Engineer: The target is single-stranded DNA-binding protein from Clostridioides: MKEFGTNKIQLQGMLLDKFTFSHEITLQNNNEYIMDLDYKEIFYENRLSIKTGDKEDVINLLFNKKLISNLKKGNRVNINGQIRTTNKVVNGKNKLLVYVYVLDVKYTEEKTYLNIAELEGYLCCEKNYWNTPKTGASCNTKLRVYRYYEKADYIPIVLWGVNATTCNKFELNTKIKVSGRFISRQYKKDLGNGNLETNTSYELFVSSMQKLS

The starting minibinder is: FNVNLNYKNPKLLMKLALDMFKVVRKIKDSDPELFERLKDYIKEMLWLVRPGAPIDEKKFMKIMKKFIKDAEKMPEKYKKEMQEVFDQYNKENQ

Predicted starting complex, target first:
């Protein structure tokens, strides 16, 4: 029996922030019995610092309140979760939000870092491919990864070298399995009148790829 | 009590948990301690079948077994209603 879209990420690093409220999900219904149940899912945000050599990746995290007992800013944690995306309209423009939906979290005293992700999904957009003698082959695209019993996420991925060249030859909707590091890149965006805003982009930096279909 | 759980349809499991609560709430005033225990099991079931997450089948079965054990303590009228909830789920789950 095939799984619906592998989406696994394991991170180990340091919590950068005080947990802040994100949103809650309630069972919205006009039935009085639902109010007696008092069931809600309450979500909080944080960020995780993961260092590899001189590079730091800062990853957005979404926690259910049930998972954050006894955790605070500066704690080191081992996280298992899923890479998820959502589109949000900000000032009339669609903005892609990329985060890790936390499934499991453990406090750790270990000072090492982990950043390992594995995705199975379908190639779903145009490939931005280039190949130069100086930099080698690179391919930027997105992978459509289905959640358990629910919608899909459209996750940016970057492939390099032979994997980039091979991926560039694949047709749309080719199913692949990829693994690598989930990275962040900060950049400054000119707002059009001299004011700068620090923005972050996210992508899976692919180390291995396997064609499945 | 007789229920045949199918973890391939989390929406149906969610409906089952909500239908079970409809019966449980009827003992809120008469047996508030049992009500709170059964309510907590149902909230845990809803957590385990939340959209987009894989279902921990062993933990769900464990919670369901605890629920069933404590639900035997309900008045016979409500135990009959609970079995009707399970029967409807079993039928829909075919």
């Amino acid at each position: 029996m095939k799984e619906f879209g592998t989406n696994k990420i394991q991170l180990q690093g340091m919590l950068l922030d005080k947990f802040t409220f994100s949103h809650e999900i309630t069972l919205q219904n006009n039935n009085e019995y639902i109010m007696d149940l008092d069931y809600k899912e309450i979500f909080y945000e944080n960020r995780l610092s993961i260092k590899t050599g001189d590079k730091e990746d800062v990853i957005n995290l979404l926690f259910n309140k049930k998972l954050i007992s006894n955790l605070k800013k500066g704690n080191r944690v081992n996280i298992n979760g899923q890479i998820r995306t959502t589109n949000k309209v900000v000032n009339g423009k669609n903005k892609l939000l990329v985060y890790v939906y936390v499934l499991d979290v453990k406090y750790t005293e270990e000072k090492t870092y982990l950043n390992i992700a594995e995705l199975e999904g379908y190639l779903c957009c145009e490939k931005n491919y280039w190949n130069t003698p100086k930099t080698g082959a690179s391919c930027n695209t997105k992978l459509r990864v289905y959640r358990y019993y629910e919608k899909a996420d459209y996750i940016p991925i970057v492939l390099w070298g032979v994997n980039a060249t091979t991926c560039n030859k694949f047709e749309l909707n080719t199913k692949i399995k990829v693994s690598g590091r989930f990275i962040s890149r900060q950049y400054k965006k000119d707002l059009g009148n001299g004011n700068l805003e620090t923005n972050t982009s996210y992508e899976l930096f692919v180390s291995s790829m396997q064609k499945l279909s | 009590f007789n229920v045949n759980l199918n973890y391939k349809n989390p929406k149906l499991l969610m409906k089952l948990a909500l239908d079970m609560f409809k019966v449980v709430r009827k003992i809120k005033d008469s047996d508030p301690e049992l009500f709170e225990r059964l309510k907590d099991y149902i909230k845990e079931m809803l957590w385990l079948v939340r959209p987009g997450a894989p279902i921990d089948e062993k933990k769900f079965m464990k919670i369901m077994k605890k629920f069933i054990k404590d639900a035997e303590k309900m008045p016979e009228k409500y135990k009959k209603e609970m079995q009707e909830v399970f029967d409807q789920y079993n039928k829909e789950n075919q």

Analyst: Structures and binding effects here are computed, not measured, and reflect how a prediction model judges the interface.

Engineer: What happens with binder edits phenylalanine 21 to histidine and lysine 22 to tyrosine?

Analyst: They are predicted to diminish binding. In the binder's first helix, Phe21 lies against target Tyr33, Asp36 and Leu37. Histidine hydrogen-bonds to Asp36 but gives up Tyr33, which position 22 touches either way. Binder Trp47 also loses its backbone hydrogen bond to target Tyr39. The starting design remains the baseline.

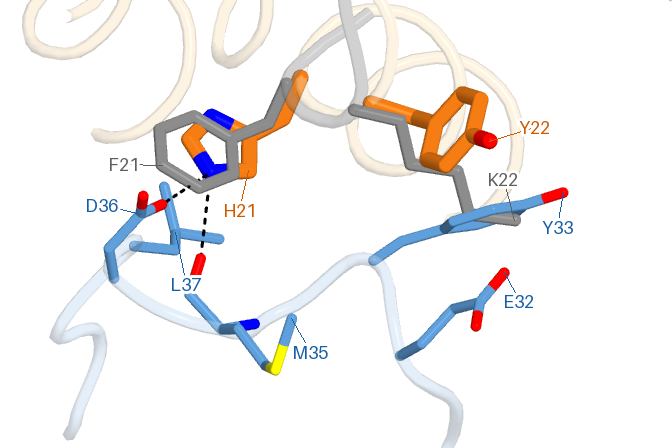
Phenylalanine 21 to histidine and lysine 22 to tyrosine near target Tyr33, Asp36 and Leu37, with old side chains gray, new ones orange and target residues blue. Throughout, dashed lines are the polar contacts of just the one model drawn; the discussion ignores those that don't recur across predictions.

Engineer: And leucine 18 to valine with lysine 43 to alanine?

Analyst: The modelled interaction gets much weaker, with no reliable placement of the binder. Leu18 only grazes the target around Ile34, but Lys43, in the second helix, rests on target Leu37 and Tyr39 and hydrogen-bonds to Asp38's backbone. Alanine cannot supply that side-chain bond, which may be the greater cost.

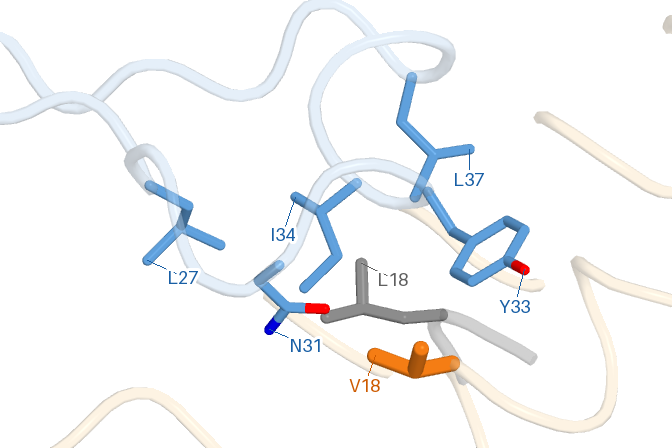
Leucine 18 to valine near target Leu27, Tyr33, Ile34 and Leu37.

Engineer: How about lysine 43 to glutamine and methionine 61 to serine?

Analyst: This mutant is superior by the score and becomes the baseline. Gln43 keeps the target Tyr39 contact and hydrogen-bonds to the backbone of both Leu37 and Asp38, so an amide seems suited to this exposed main chain. The binder's first helix trades contacts with target Tyr33 for Ile34. Position 61 has no consistent target contact, though its contribution cannot be separated.

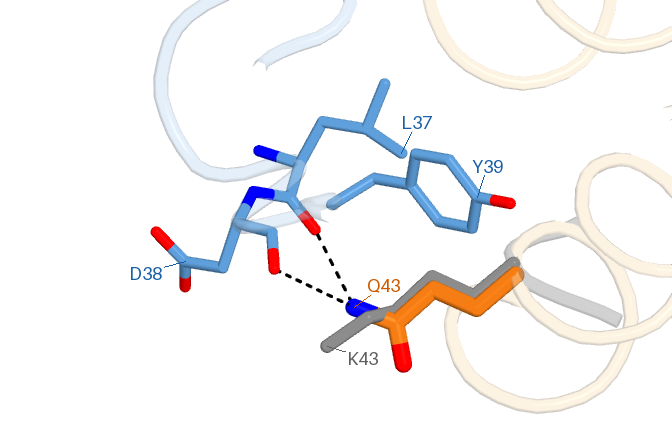
Lysine 43 to glutamine beside target Leu37, Asp38 and Tyr39.

Engineer: What about proline 10 to methionine and alanine 53 to tryptophan?

Analyst: The pair is predicted to destabilize the complex severely, leaving the binder's position uncertain. Pro10 sits against target Tyr149, while Ala53, in a loop, skims target Gln82, Arg84, Leu103 and Tyr148. Tryptophan may be too bulky there, or the first helix may need proline's rigidity.

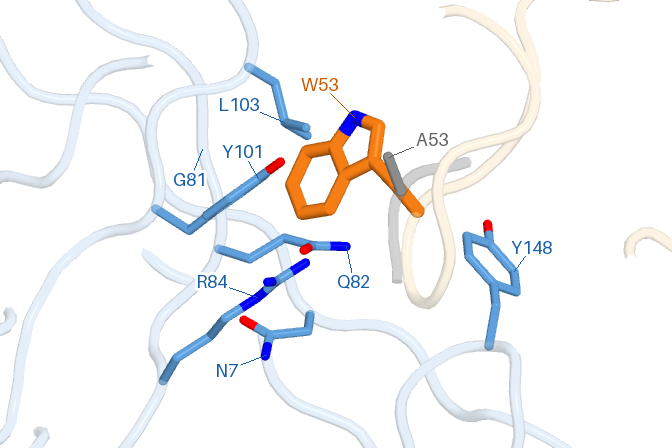
Alanine 53 to tryptophan among target Gln82, Arg84, Leu103 and Tyr148.

Engineer: Lysine 11 to glutamine with glutamate 44 to phenylalanine?

Analyst: Predicted binding falls sharply, and no dependable complex emerges. Lys11 lies along target Tyr149, and Glu44 brushes target Lys66. Both edits remove a charge, but these modest contacts don't explain so large a loss.

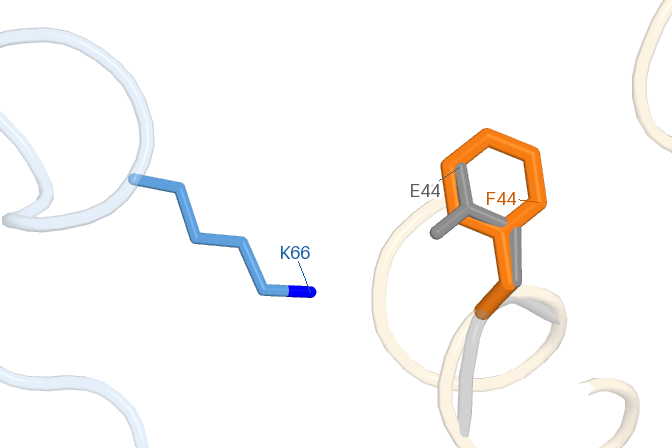
Glutamate 44 to phenylalanine near target Lys66.

Engineer: Suppose we take phenylalanine 35 to serine and glutamate 44 to glutamine?

Analyst: That mutant is far inferior by the score. Faint contacts, from Phe35 to target Asp36 and from Glu44 to target Lys66, fade away. Binder Arg25 loses its hydrogen bond to target Met35's backbone, and binder Phe21 shifts from target Ile34 back to Tyr33. Serine might weaken the binder's own helix packing, but that is inference.

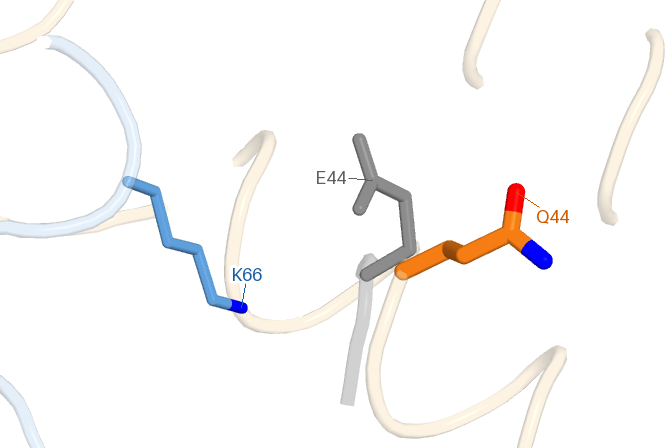
Glutamate 44 to glutamine near target Lys66.

Engineer: What do phenylalanine 21 to leucine and proline 54 to isoleucine do?

Analyst: They are predicted to diminish binding greatly, and the docking becomes unreliable. Phe21 covers target Ile34, Asp36 and Leu37, and the loop's Pro54 meets target Leu103. Both replacements are hydrophobic, so a flat ring or a stiff loop may matter more than greasiness alone.

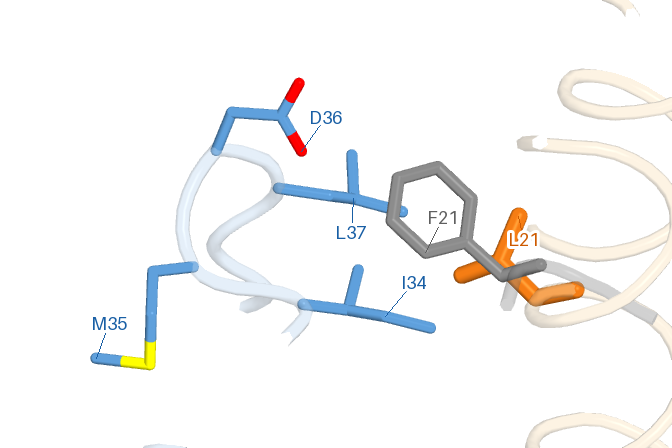
Phenylalanine 21 to leucine beside target Ile34, Asp36 and Leu37.

Engineer: And lysine 39 to arginine with glutamate 44 to tyrosine?

Analyst: The modelled interaction gets stronger, making this the baseline. Arg39 preserves lysine's hydrogen bond to target Asp36's backbone and its contact with Leu37, but drops the salt bridge to Asp38. Tyr44 only grazes target Lys66, as glutamate did. With other contacts lost too, including binder Trp47's with Lys66, the contacts don't account for the gain. Still, position 44 evidently need not be acidic.

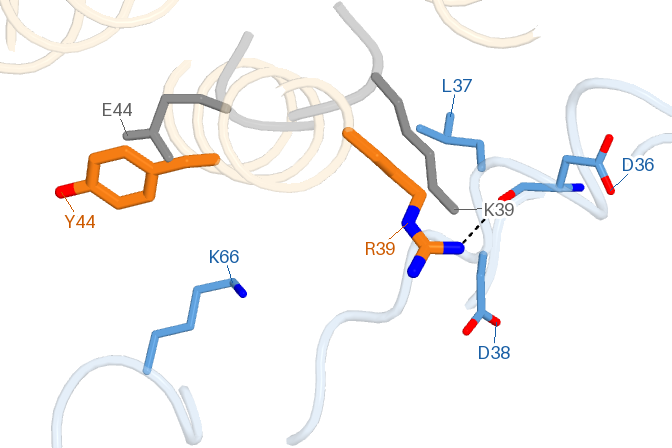
Lysine 39 to arginine and glutamate 44 to tyrosine near target Asp36, Leu37, Asp38 and Lys66.

Engineer: How do arginine 25 to glutamine and leucine 46 to isoleucine fare?

Analyst: They are predicted to destabilize the complex greatly, leaving no trustworthy arrangement. Arg25 forms salt bridges with target Glu32 and Asp36, which neutral glutamine cannot reproduce. Leu46 nestles against target Leu37 and Tyr39, where isoleucine's branch near the backbone may fit poorly.

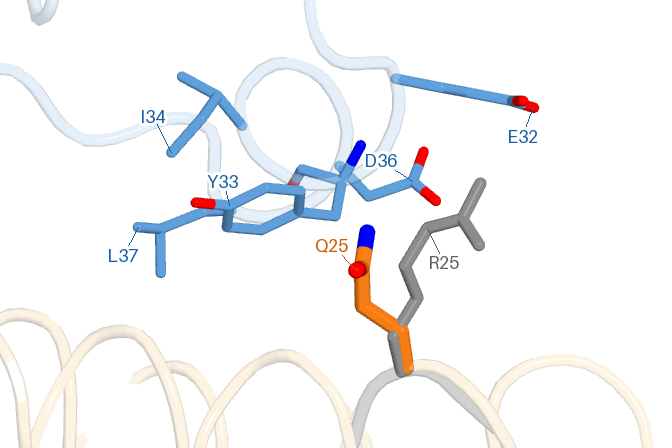
Arginine 25 to glutamine near target Glu32, Tyr33 and Asp36.

Engineer: Phenylalanine 21 to methionine with glycine 52 to glutamine?

Analyst: By the score it is far inferior, without a settled binding mode. Methionine removes the ring lying against target Tyr33, Asp36 and Leu37. Gly52 hydrogen-bonds through its backbone to target Gln82 and Arg84, a close approach that a side chain might obstruct.

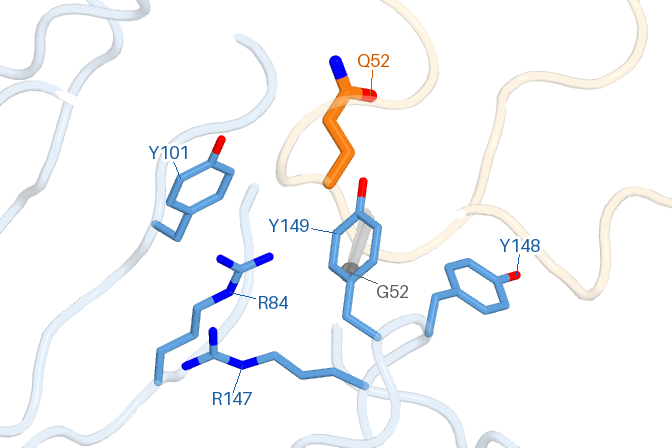
Glycine 52 to glutamine near target Arg84, Tyr101 and Tyr148.

Engineer: What about arginine 39 to methionine and isoleucine 42 to leucine?

Analyst: The modelled interaction weakens drastically, and the binder has no clear seat. Methionine could still cover target Leu37, but its side chain cannot donate a hydrogen bond to Asp36's backbone as lysine and arginine can. That seems the likelier cause, since Ile42 only skims Leu37.

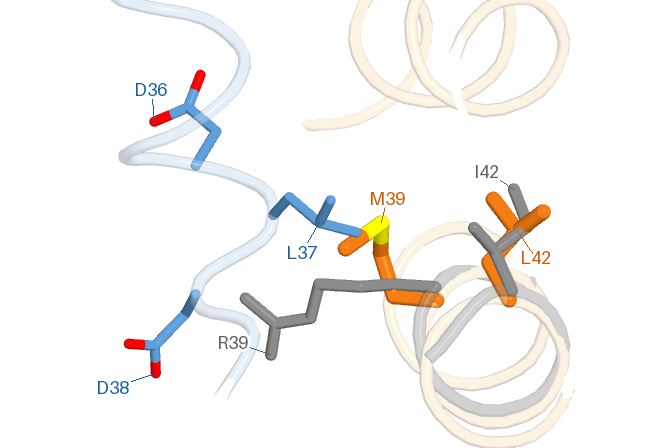
Arginine 39 to methionine and isoleucine 42 to leucine beside target Asp36, Leu37 and Asp38.

Engineer: And phenylalanine 21 to tryptophan with glycine 52 to phenylalanine?

Analyst: A steep drop in binding is predicted, with no credible docking. Tryptophan keeps an aromatic ring for target Tyr33 and Leu37 but is larger, and phenylalanine may crowd the loop's approach to target Gln82 and Arg84. Every mutant at either position falls short, though always with a second edit present.

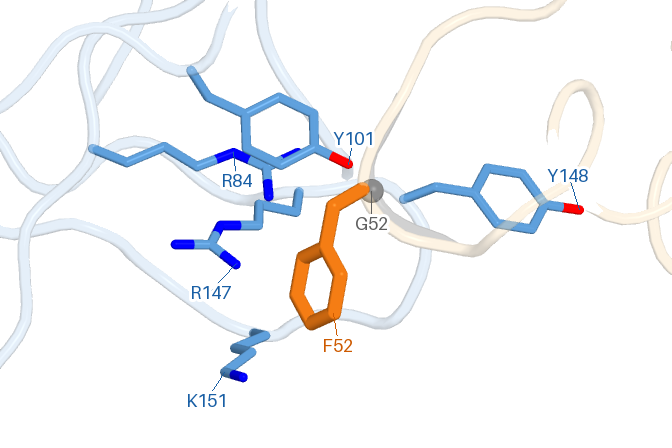
Glycine 52 to phenylalanine near target Arg84, Tyr101 and Tyr148.

Engineer: What comes of lysine 11 to tyrosine and tryptophan 47 to tyrosine?

Analyst: The modelled complex is strongly destabilized and its geometry doubtful. Trp47 spreads across target Glu41, Phe43 and Asn64 while its backbone hydrogen-bonds to Tyr39. A smaller ring may underfill that surface, and position 11 again loses its charge beside target Tyr149.

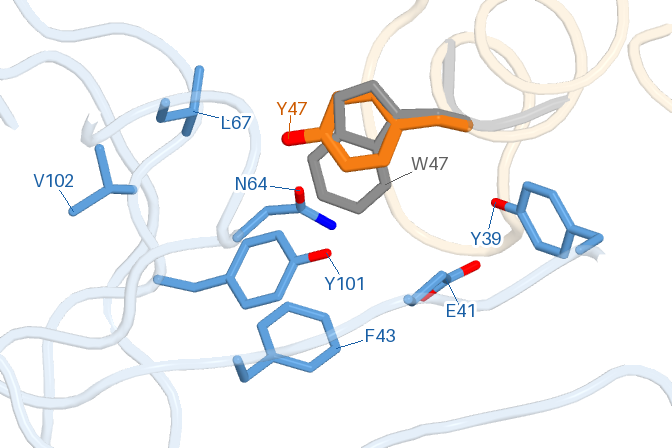
Tryptophan 47 to tyrosine among target Tyr39, Glu41, Phe43 and Asn64.

Engineer: Proline 10 to isoleucine with leucine 46 to phenylalanine?

Analyst: This mutant scores as far inferior, and the model cannot place it reliably. Pro10 now just brushes target Tyr149, while Leu46 fits against target Leu37 and Tyr39. With both isoleucine and phenylalanine appearing in poorer mutants, leucine's particular shape may matter, though proline's loss could contribute.

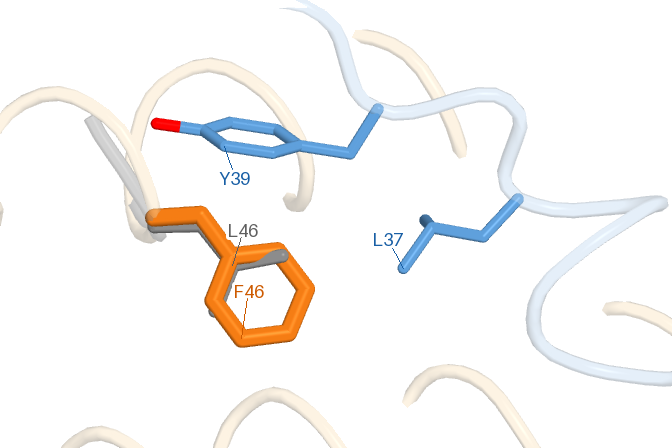
Leucine 46 to phenylalanine beside target Leu37 and Tyr39.

Engineer: How about lysine 8 to aspartate and proline 51 to arginine?

Analyst: They are predicted to boost binding and join the baseline. Pro51, ending the second helix, touches target Tyr149. Arginine instead lies along target Tyr101 and Leu103, hydrogen-bonds to Leu103's backbone, and bonds through its own backbone to Arg84. Asp8 grazes target Tyr148, where lysine made no lasting contact. Binder Tyr7 gains a backbone hydrogen bond to Tyr148, and binder Lys11 a salt bridge to target Glu150. These gains plausibly outweigh lost hydrogen bonds from binder Arg50 and Gly52 to target Tyr101 and Gln82, respectively.

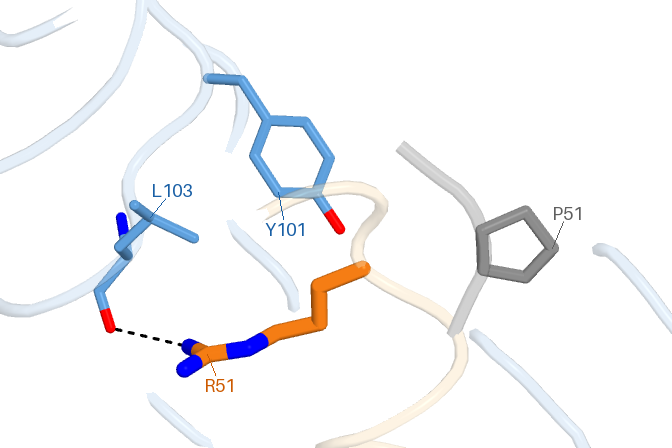
Proline 51 to arginine beside target Tyr101 and Leu103.

Engineer: Which design comes out on top?

Analyst: That last mutant, far superior to the start by the score and with a confidently modelled interface. It carries Asp8, Arg39, Gln43, Tyr44, Arg51 and Ser61: FNVNLNYDNPKLLMKLALDMFKVVRKIKDSDPELFERLRDYIQYMLWLVRRGAPIDEKKFSKIMKKFIKDAEKMPEKYKKEMQEVFDQYNKENQ

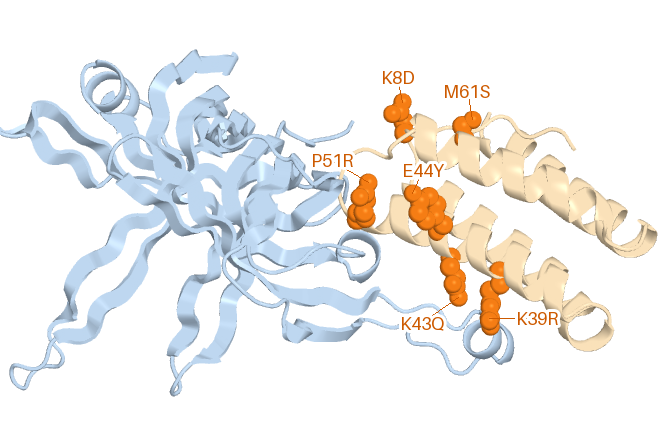
The whole final complex, with the target pale blue, the binder pale orange and side chains that differ from the start as orange spheres.

Engineer: So what does this target want from a binder?

Analyst: The predictions favor hydrophobic contact ringed by hydrogen bonds and salt bridges. Binder Phe21 and Leu46 cover target Tyr33, Leu37 and Tyr39, and Trp47's broad ring reaches target Asn64, Lys66 and Leu67. Long hydrogen-bond donors, binder Arg39 and Gln43, suit the target backbone from Asp36 to Asp38, while binder Arg51 does similar work at target Leu103. Positive binder residues meet the target's acids: Arg25 with Glu32 and Asp36, Lys28 with Asp36, Arg50 with Glu41, and Lys11 with Glu150. Binder Tyr7, Pro10 and Gly52 hold the target's Tyr148 loop.

Because the edits come in pairs, individual blame is uncertain. Even so, the predictions argue against adding bulk at binder positions 52 and 53, replacing the prolines at 10 and 54, putting nonpolar side chains at 39 and 43, removing the charge at 11 or 25, or reshaping 21, 46 and 47, even conservatively.